# Designing a nanobody against sporulation protein YabP

The target is sporulation protein YabP from Clostridia: MPAKEPEPKKIVKDVPHTVVMQNRERMTITGVNDVESFNEEIISVSTSVGYVIVKGTGLHINKLSLDDGELMVEGYIDGLNYTDKIDSHGKTSGFLGKMFK

The starting nanobody, numbered sequentially along its chain: QVQLQESGGGLVQAGGSLTLSCAVSGLTDRILLMGWFRQAPGKEREFVAAILTIDGGTYYTDSVKGRFTISRDNAKNTVFLQMNSLKPEDTAVYYCAASSKYDIGRLGEPDLYDYWGQGTQVTVSS

In silico complex, binder last:
């Protein structure tokens, strides 16, 4: 019987999700799948453990790598909440999506 | 595999305008940053402009601010560089570039960009 290596079907990436905040001015987030929306007051981030909503003032992205799943945000950070998208099973825009265009 | 193809270069008199296009094809779903570089004869390749795909944020080198505009057509994965008020100093080969990374402190570094086009010549005569 031929012994051939099967096709790689183990493309399950366990990218750990972490959040590190420094002085409420800089936040580094790992386990990032995508940035859904972004403005100076709210950033919506898809992560391996759900959606993360970052709120603040003067928010901006200093660094983003989708290959590494890493996001670095600077500004004046007020808070961070985990959520699922409102009343949606898909990736269609919800309440937050409407606010960001 | 991501592939970039520039078009729209040519010869134009000083004060004129040109629009460069960059068609992006292949596996483009992870492209975060698209931009333009240029290289004049005997000089290093230099940053011109970039656009961040998630929010449309744009960035320019100082010498082109107010004259050049980068934009993107999301439906076609096409990036444009509108060049107005062209000067002889703008003469160069213009390269389209793309990256799966964004780092605001490194936008002008060619090493940030993973994919490159073949270039299109822009010549501005006096």
């Amino acid at each position: 019987m031929p012994a051939k290596e099967p096709e790689p079907k183990k493309i399950v990436k366990d990218v750990p999700h972490t959040v590190v905040m420094q002085n409420r001015e800089r936040m580094t987030i790992t386990g990032v799948n995508d940035v859904e929306s972004f403005n100076e007051e709210i950033i919506s981030v898809s992560t391996s453990v759900g959606y993360v909503i970052v709120k603040g003032t003067g928010l901006h992205i200093n660094k983003l790598s989708l290959d590494d799943g890493e996001l670095m945000v600077e500004g004046y950070i007020d808070g961070l909440n985990y959520t699922d998208k409102i009343d949606s099973h898909g990736k269609t825009s919800g309440f937050l999506g409407k606010m960001f265009k | 595999q991501v592939q970039l193809q520039e078009s729209g270069g040519g010869l134009v008199q000083a004060g004129g305008s040109l629009t460069l296009s960059c068609a992006v094809s292949g596996l483009t779903d992870r492209i975060l940053l698209m931009g333009w570089f240029r290289q004049a004869p005997g000089k290093e390749r230099e940053f011109v402009a970039a656009i961040l795909t998630i929010d449309g944020g744009t960035y320019y080198t100082d010498s082109v601010k107010g004259r050049f505009t980068i934009s993107r057509d999301n439906a076609k994965n096409t990036v444009f560089l509108q060049m107005n008020s062209l000067k002889p100093e703008d003469t160069a080969v213009y390269y389209c570039a793309a990256s799966s990374k964004y780092d605001i402190g490194r936008l002008g570094e060619p090493d940030l960009y993973d994919y490159w086009g073949q270039g299109t010549q822009v010549t501005v005569s006096s």

All structures and effects here are computed predictions, and real binding may differ.

## CDR3 and its neighbours along the target strand

The first mutant changes binder Ile54 to Phe in CDR2, and Lys101 to Leu, Tyr102 to Ala and Asp103 to Val in CDR3. Ile54 rests on target Val35, Lys101 grazes Leu64 and Ser65, and Asp103 meets Lys63. Tyr102 covers target Ile61 to Lys63 and pairs its backbone with Leu64. The set is a predicted loss for binding. No reliable pose emerges, so blame is hard to assign.

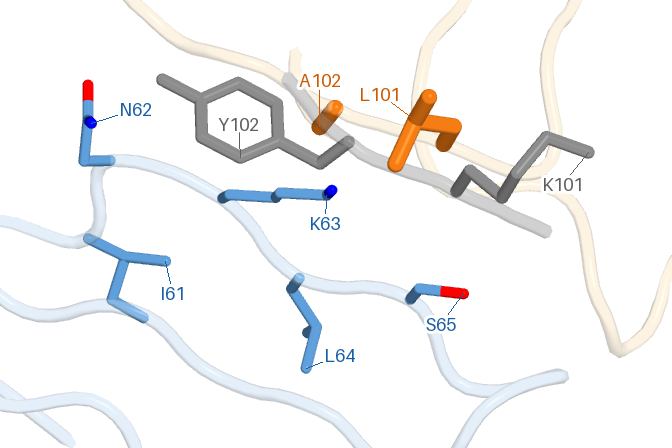
Tyr102 to Ala and Lys101 to Leu, with old side chains gray, new ones orange and target Ile61 to Ser65 blue. Only one of the repeated predictions is pictured each time, with dashes for its possible hydrogen bonds; the discussion ignores those that don't recur across predictions.

Next come Tyr102 to Trp and Ile104 to Asn, where Ile104 packs against target Asn62 and hydrogen-bonds to it, backbone to backbone. These edits leave the modelled hold looser than the starting baseline's. Placement is uncertain, but added bulk or polarity could disturb the pairing.

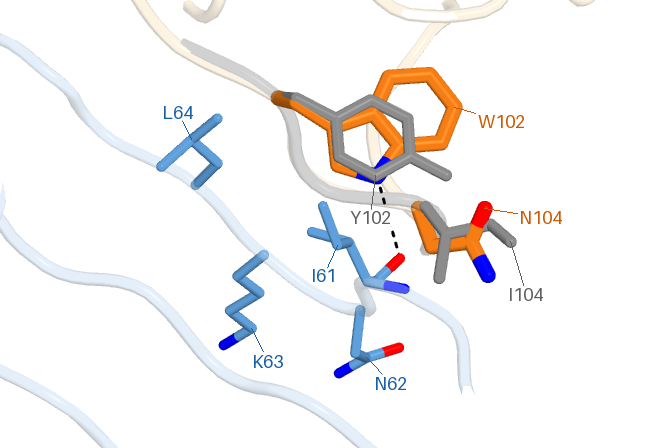
Tyr102 to Trp and Ile104 to Asn beside target Ile61 to Leu64.

Ser100 to Tyr replaces a hydrogen-bond partner of target Asp67, while Asp103 to Asn removes the charge beside target Lys63. The predicted complex weakens and has no dependable geometry. Crowding or lost charge attraction could explain it.

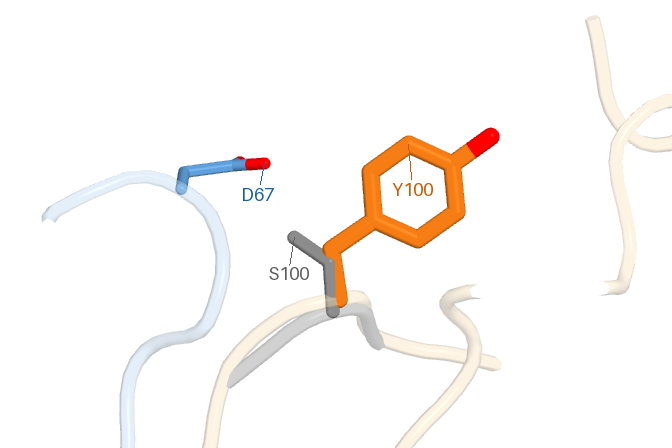
Ser100 to Tyr, overlaid near target Asp67.

Arg30, in CDR1, salt-bridges target Asp67, packs on Leu66 and bonds to its backbone. After Arg30 to Ser, with Ile54 to Tyr, Asp103 to Ser and Ile104 to Asp at the contacts above, the binder is expected to lose affinity. The pose is unresolved, perhaps because all three loops are disturbed together.

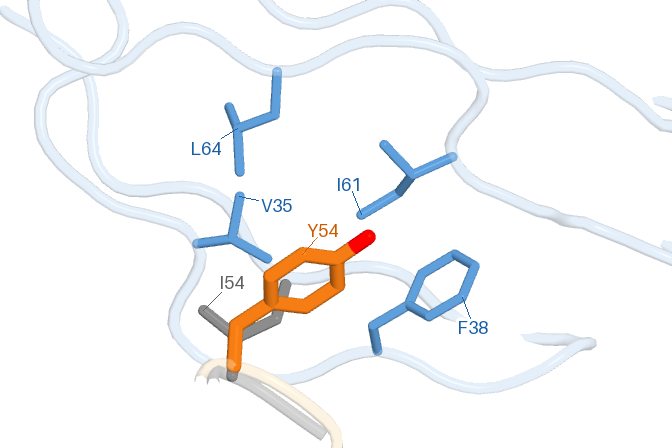
Ile54 to Tyr, overlaid among target Val35, Phe38, Ile61 and Leu64.

Another mutant combines Arg30 to Phe, Ser100 to Gly and Tyr102 to Arg with Asp55 to Tyr, where Asp55 brushes target Phe38. Predicted binding deteriorates, with no trustworthy pose. Giving up both side chains that engage target Asp67 may contribute.

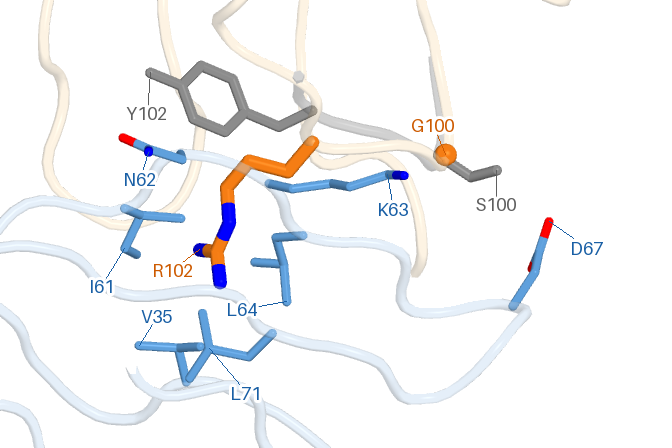
Tyr102 to Arg and Ser100 to Gly, overlaid near target Ile61 to Leu64 and Asp67.

The binder is now altered by Ile54 to Val and Asp55 to Ser, facing target Val35 and Phe38, and Tyr102 to Arg and Ile104 to Val, along the strand. Its computed grip loosens, and docking is uncertain. Arg102 may be repelled by target Lys63, though no edit is isolated.

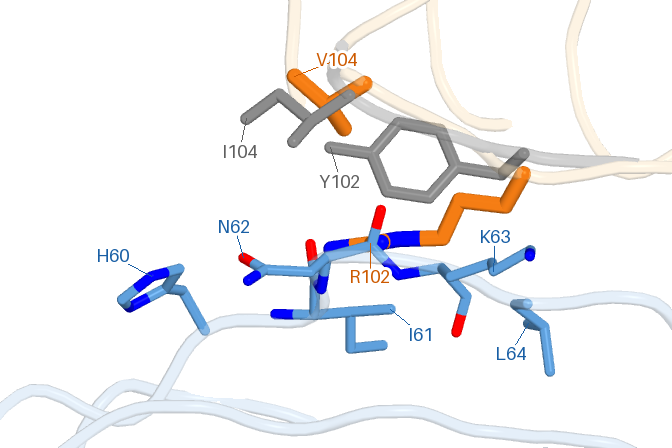
Tyr102 to Arg and Ile104 to Val, overlaid along target His60 to Leu64.

Tyr102 to Val replaces the ring lying along the strand, while Met34 to Val changes a residue with no steady target contact. The pair is a predicted gain for binding and becomes the baseline. Val102 keeps the backbone bond to target Leu64 and now packs against it, although binder Arg30 loses its bond to Leu66. Valine's preference for extended strands plausibly helps, but Val34 could contribute indirectly.

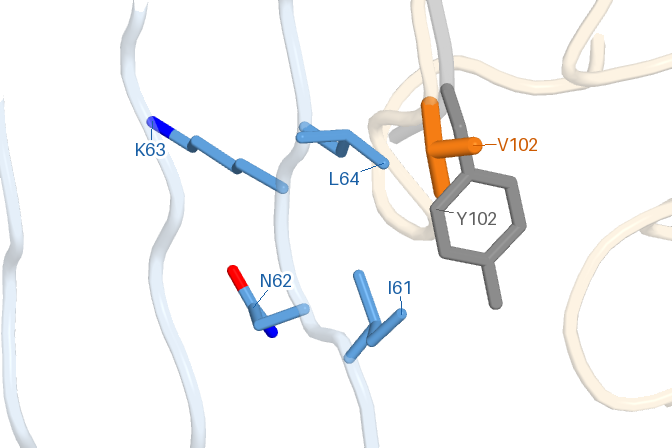
Tyr102 to Val beside target Ile61 to Leu64.

## The loops around target Leu64 and Phe38

Binder Leu32 and Val102 both pack on target Leu64, Lys101 lies on Ser65, and Ser100 skims Leu64 and Asp67. Leu32 to Phe, Ser100 to Asn, Lys101 to Thr and Val102 to Trp leave the predicted hold far looser. No convincing pose remains; two larger rings may overcrowd Leu64.

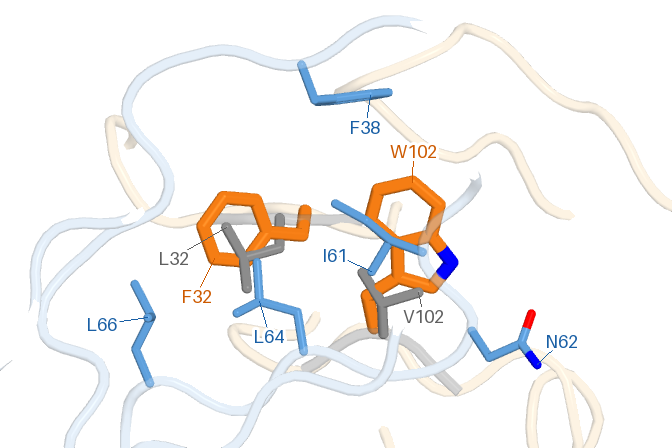
Val102 to Trp and Leu32 to Phe near target Phe38, Ile61, Leu64 and Leu66.

Leu32 to Pro, Ser100 to Tyr and Val102 to Gln revisit those contacts. The modelled complex weakens sharply and cannot be placed reliably. Proline may distort CDR1, and glutamine offers target Leu64 a more polar neighbour.

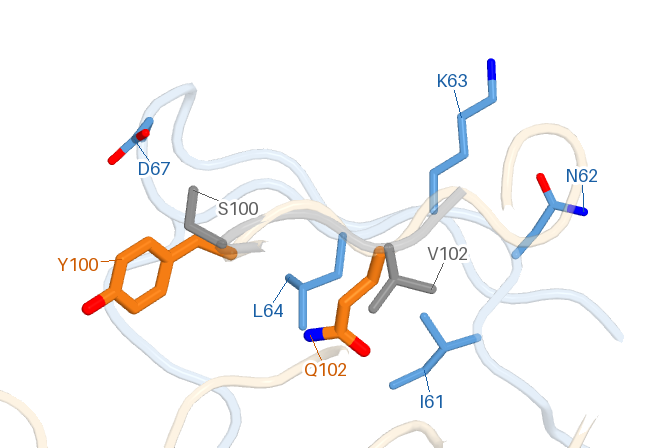
Val102 to Gln and Ser100 to Tyr, overlaid near target Ile61 to Leu64 and Asp67.

Binder Arg30 now only grazes target Leu66, Asp55 packs on Phe38, and Asp103 meets Lys63. After Arg30 to Ile, Asp55 to Ser and Asp103 to Glu, the binder shows a large predicted loss in affinity. With the pose undetermined, contacts offer no explanation.

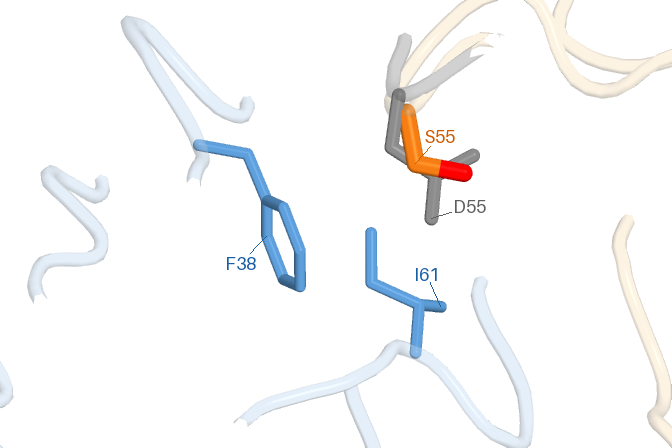
Asp55 to Ser, overlaid beside target Phe38 and Ile61.

Ile54 to Leu changes a contact with target Val35 and Ile61. It comes with Ser100 to Lys near Asp67, Lys101 to Glu on Ser65 and Ile104 to Val on Asn62. Computed binding improves, and all four edits join the baseline. The partners scarcely change, with Lys100 only brushing target Asp67, so the gain has no clear source. Val104 also appeared in a losing mutant, a reminder that shared outcomes say little about single edits.

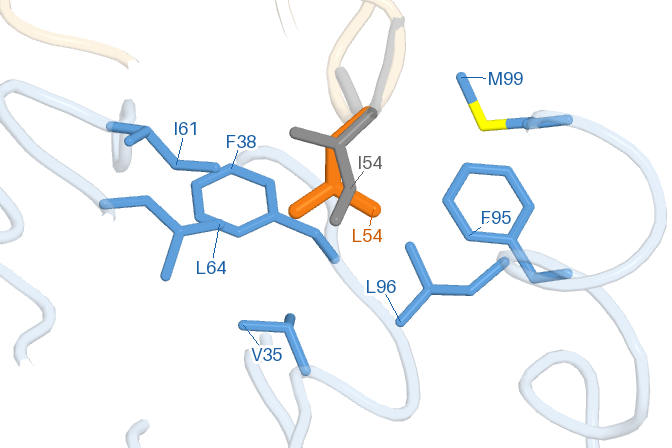
Ile54 to Leu, overlaid among target Val35, Phe38, Ile61, Leu64 and Phe95.

The binder is next altered by Leu54 to Glu, against target Val35 and Ile61, Val104 to Asn, against Asn62, and Asp114 to Glu, which lacks a steady contact. Its predicted grip loosens greatly, leaving no credible pose. Burying a carboxylate among hydrophobic residues is a likely cost.

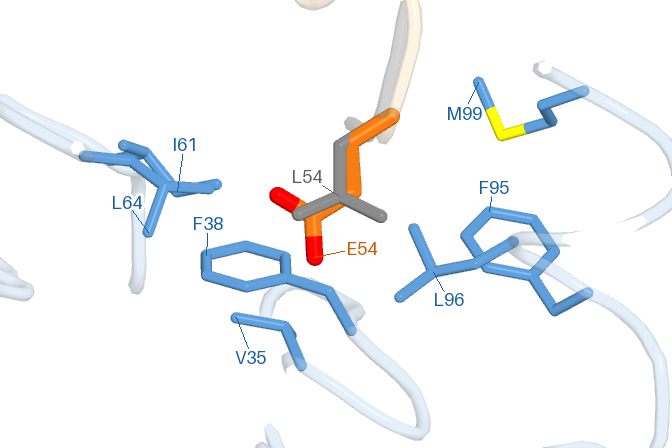
Leu54 to Glu, overlaid among target Val35, Phe38, Ile61, Leu64 and Phe95.

In this baseline, binder Arg30 and Asp103 salt-bridge target Asp67 and Lys63 respectively, while Leu52 grazes Ile61. Arg30 to Pro, Leu52 to Tyr and Asp103 to Phe are a large predicted loss for binding. The arrangement is uncertain, but neither salt bridge can survive these substitutions.

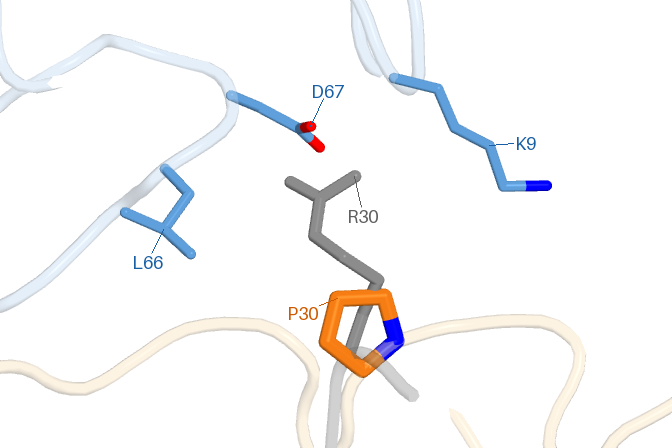
Arg30 to Pro, overlaid near target Lys9, Leu66 and Asp67.

Binder Asp55 now bonds to the backbone of target Ile61 as well as touching Phe38. Val102 packs on Ile61 and pairs with Leu64, Leu32 rests on Leu64, and Lys100 skims Asp67. Leu32 to Ile, Asp55 to Glu, Lys100 to Leu and Val102 to Ser leave the expected hold much looser, without a dependable pose. Glutamate may overreach the hydrogen bond, and serine supplies less hydrophobic surface.

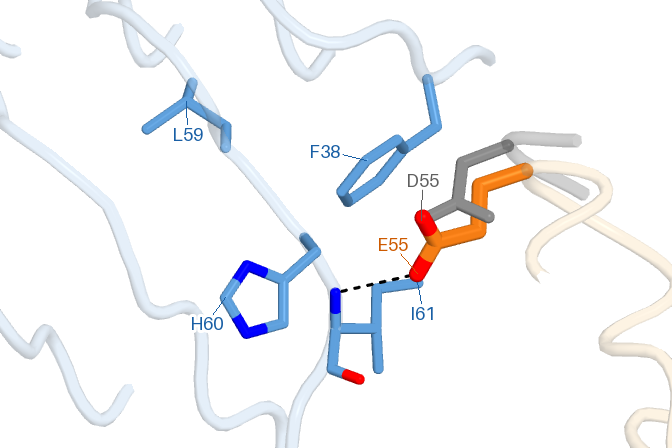
Asp55 to Glu beside target Phe38 and Leu59 to Ile61.

## CDR2, CDR1 and the target helix

Leu52 to Ile changes a glancing contact with target Ile61, while Thr53 to Leu and Arg106 to Leu replace residues with no steady partner. Owing to these edits, the predicted complex strengthens, and this mutant becomes the baseline. The pose shifts, and Leu53 packs on target Met99 in the helix. Binder Arg30 gains a salt bridge to Asp34, Asp55 packs on Ile61, and Val102 on Leu64. Extending the hydrophobic surface is a plausible cause, although Ile52, still marginal, and Leu106, still without contact, may shape the loops.

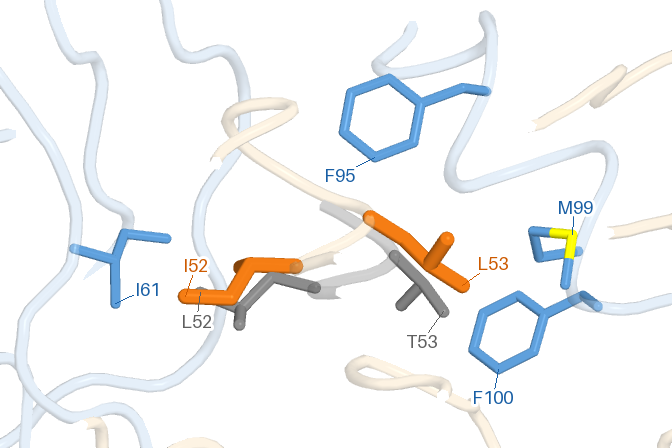
Thr53 to Leu and Leu52 to Ile near target Ile61, Phe95, Met99 and Phe100.

Binder Leu54 now nestles among target Val35, Phe38, Ile61 and Phe95, and Glu101 lies on Ser65. After Leu54 to Tyr and Glu101 to Asn, predicted affinity falls far below the baseline. Tyr54 bonds to the backbone of target Ile61, Asn101 bonds to Ser65, and binder Val24 reaches Phe100. However, Tyr54 keeps its packing only with Ile61 and Phe95, and binder Asp55 stops packing on Ile61. The new hydrogen bonds apparently cannot repay a poorer hydrophobic fit.

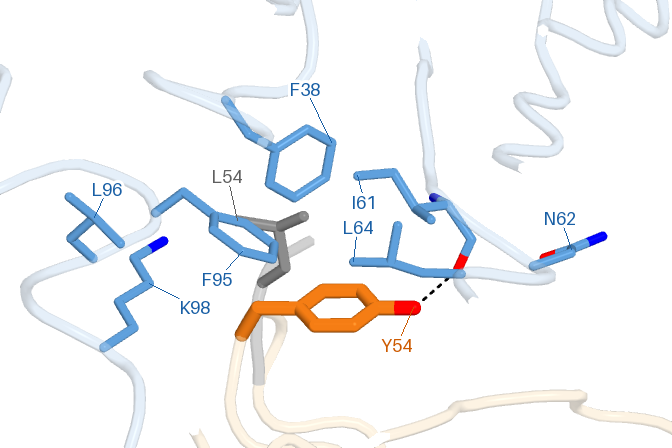
Leu54 to Tyr among target Phe38, Ile61, Leu64 and Phe95.

Thr28 to Val, Asp29 to Ser and Leu112 to Phe all replace residues without steady target contacts. Predicted binding is essentially unchanged, so the baseline stays. Val28 brushes target Phe100 and Lys101, Ser29 skims Leu96 and Gly97, and Phe112 finds no partner. Binder Glu101 gains a bond to Ser65 while Arg30 loses its bridge to Asp34, changes that may offset each other.

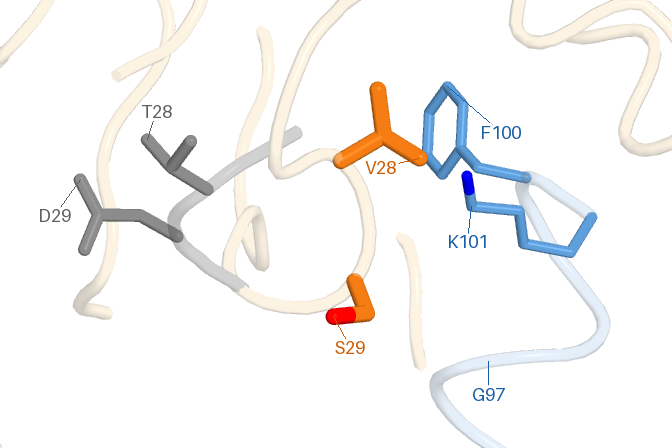
Asp29 to Ser and Thr28 to Val, overlaid near target Gly97, Phe100 and Lys101.

## The assembled interface

The best design carries Val34, Ile52, Leu53, Leu54, Lys100, Glu101, Val102, Val104 and Leu106. It is predicted to bind far better than the start, with a confidently modelled interface.

Its sequence is: QVQLQESGGGLVQAGGSLTLSCAVSGLTDRILLVGWFRQAPGKEREFVAAIILLDGGTYYTDSVKGRFTISRDNAKNTVFLQMNSLKPEDTAVYYCAASKEVDVGLLGEPDLYDYWGQGTQVTVSS

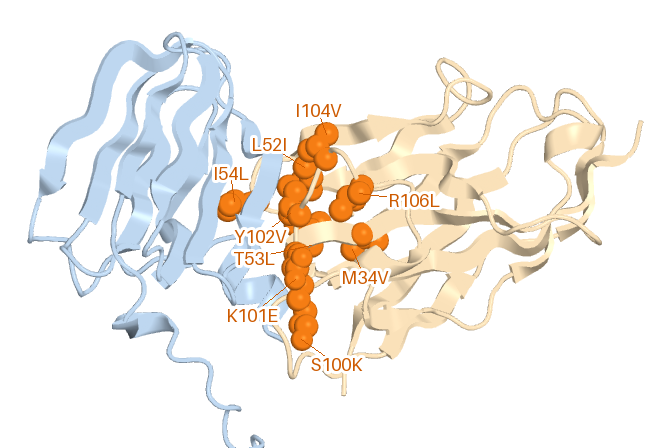
The whole complex, with the target pale blue, the binder pale orange and changed side chains as orange spheres.

The predictions favor a CDR3 that pairs with the target strand, using compact, branched side chains: Val102 at target Leu64 and Val104 at Asn62. They also favor aliphatic packing, with binder Leu54 among Val35, Phe38, Ile61 and Phe95, Leu32 on Leu64, and Leu27 and Leu53 on Met99. Polar support comes from binder Asp55 bonding to the Ile61 backbone and Arg30 bridging to Asp34, while Glu101 rests on Ser65.

The predictions disfavor mutants with aromatic or charged residues at binder position 54, tryptophan or flexible polar side chains at 102, asparagine or aspartate at 104, or replacements for Arg30, Leu32, Asp55 or Asp103. Because edits always came in groups, these are tendencies, with close hydrophobic fit and intact backbone pairing the most consistent themes.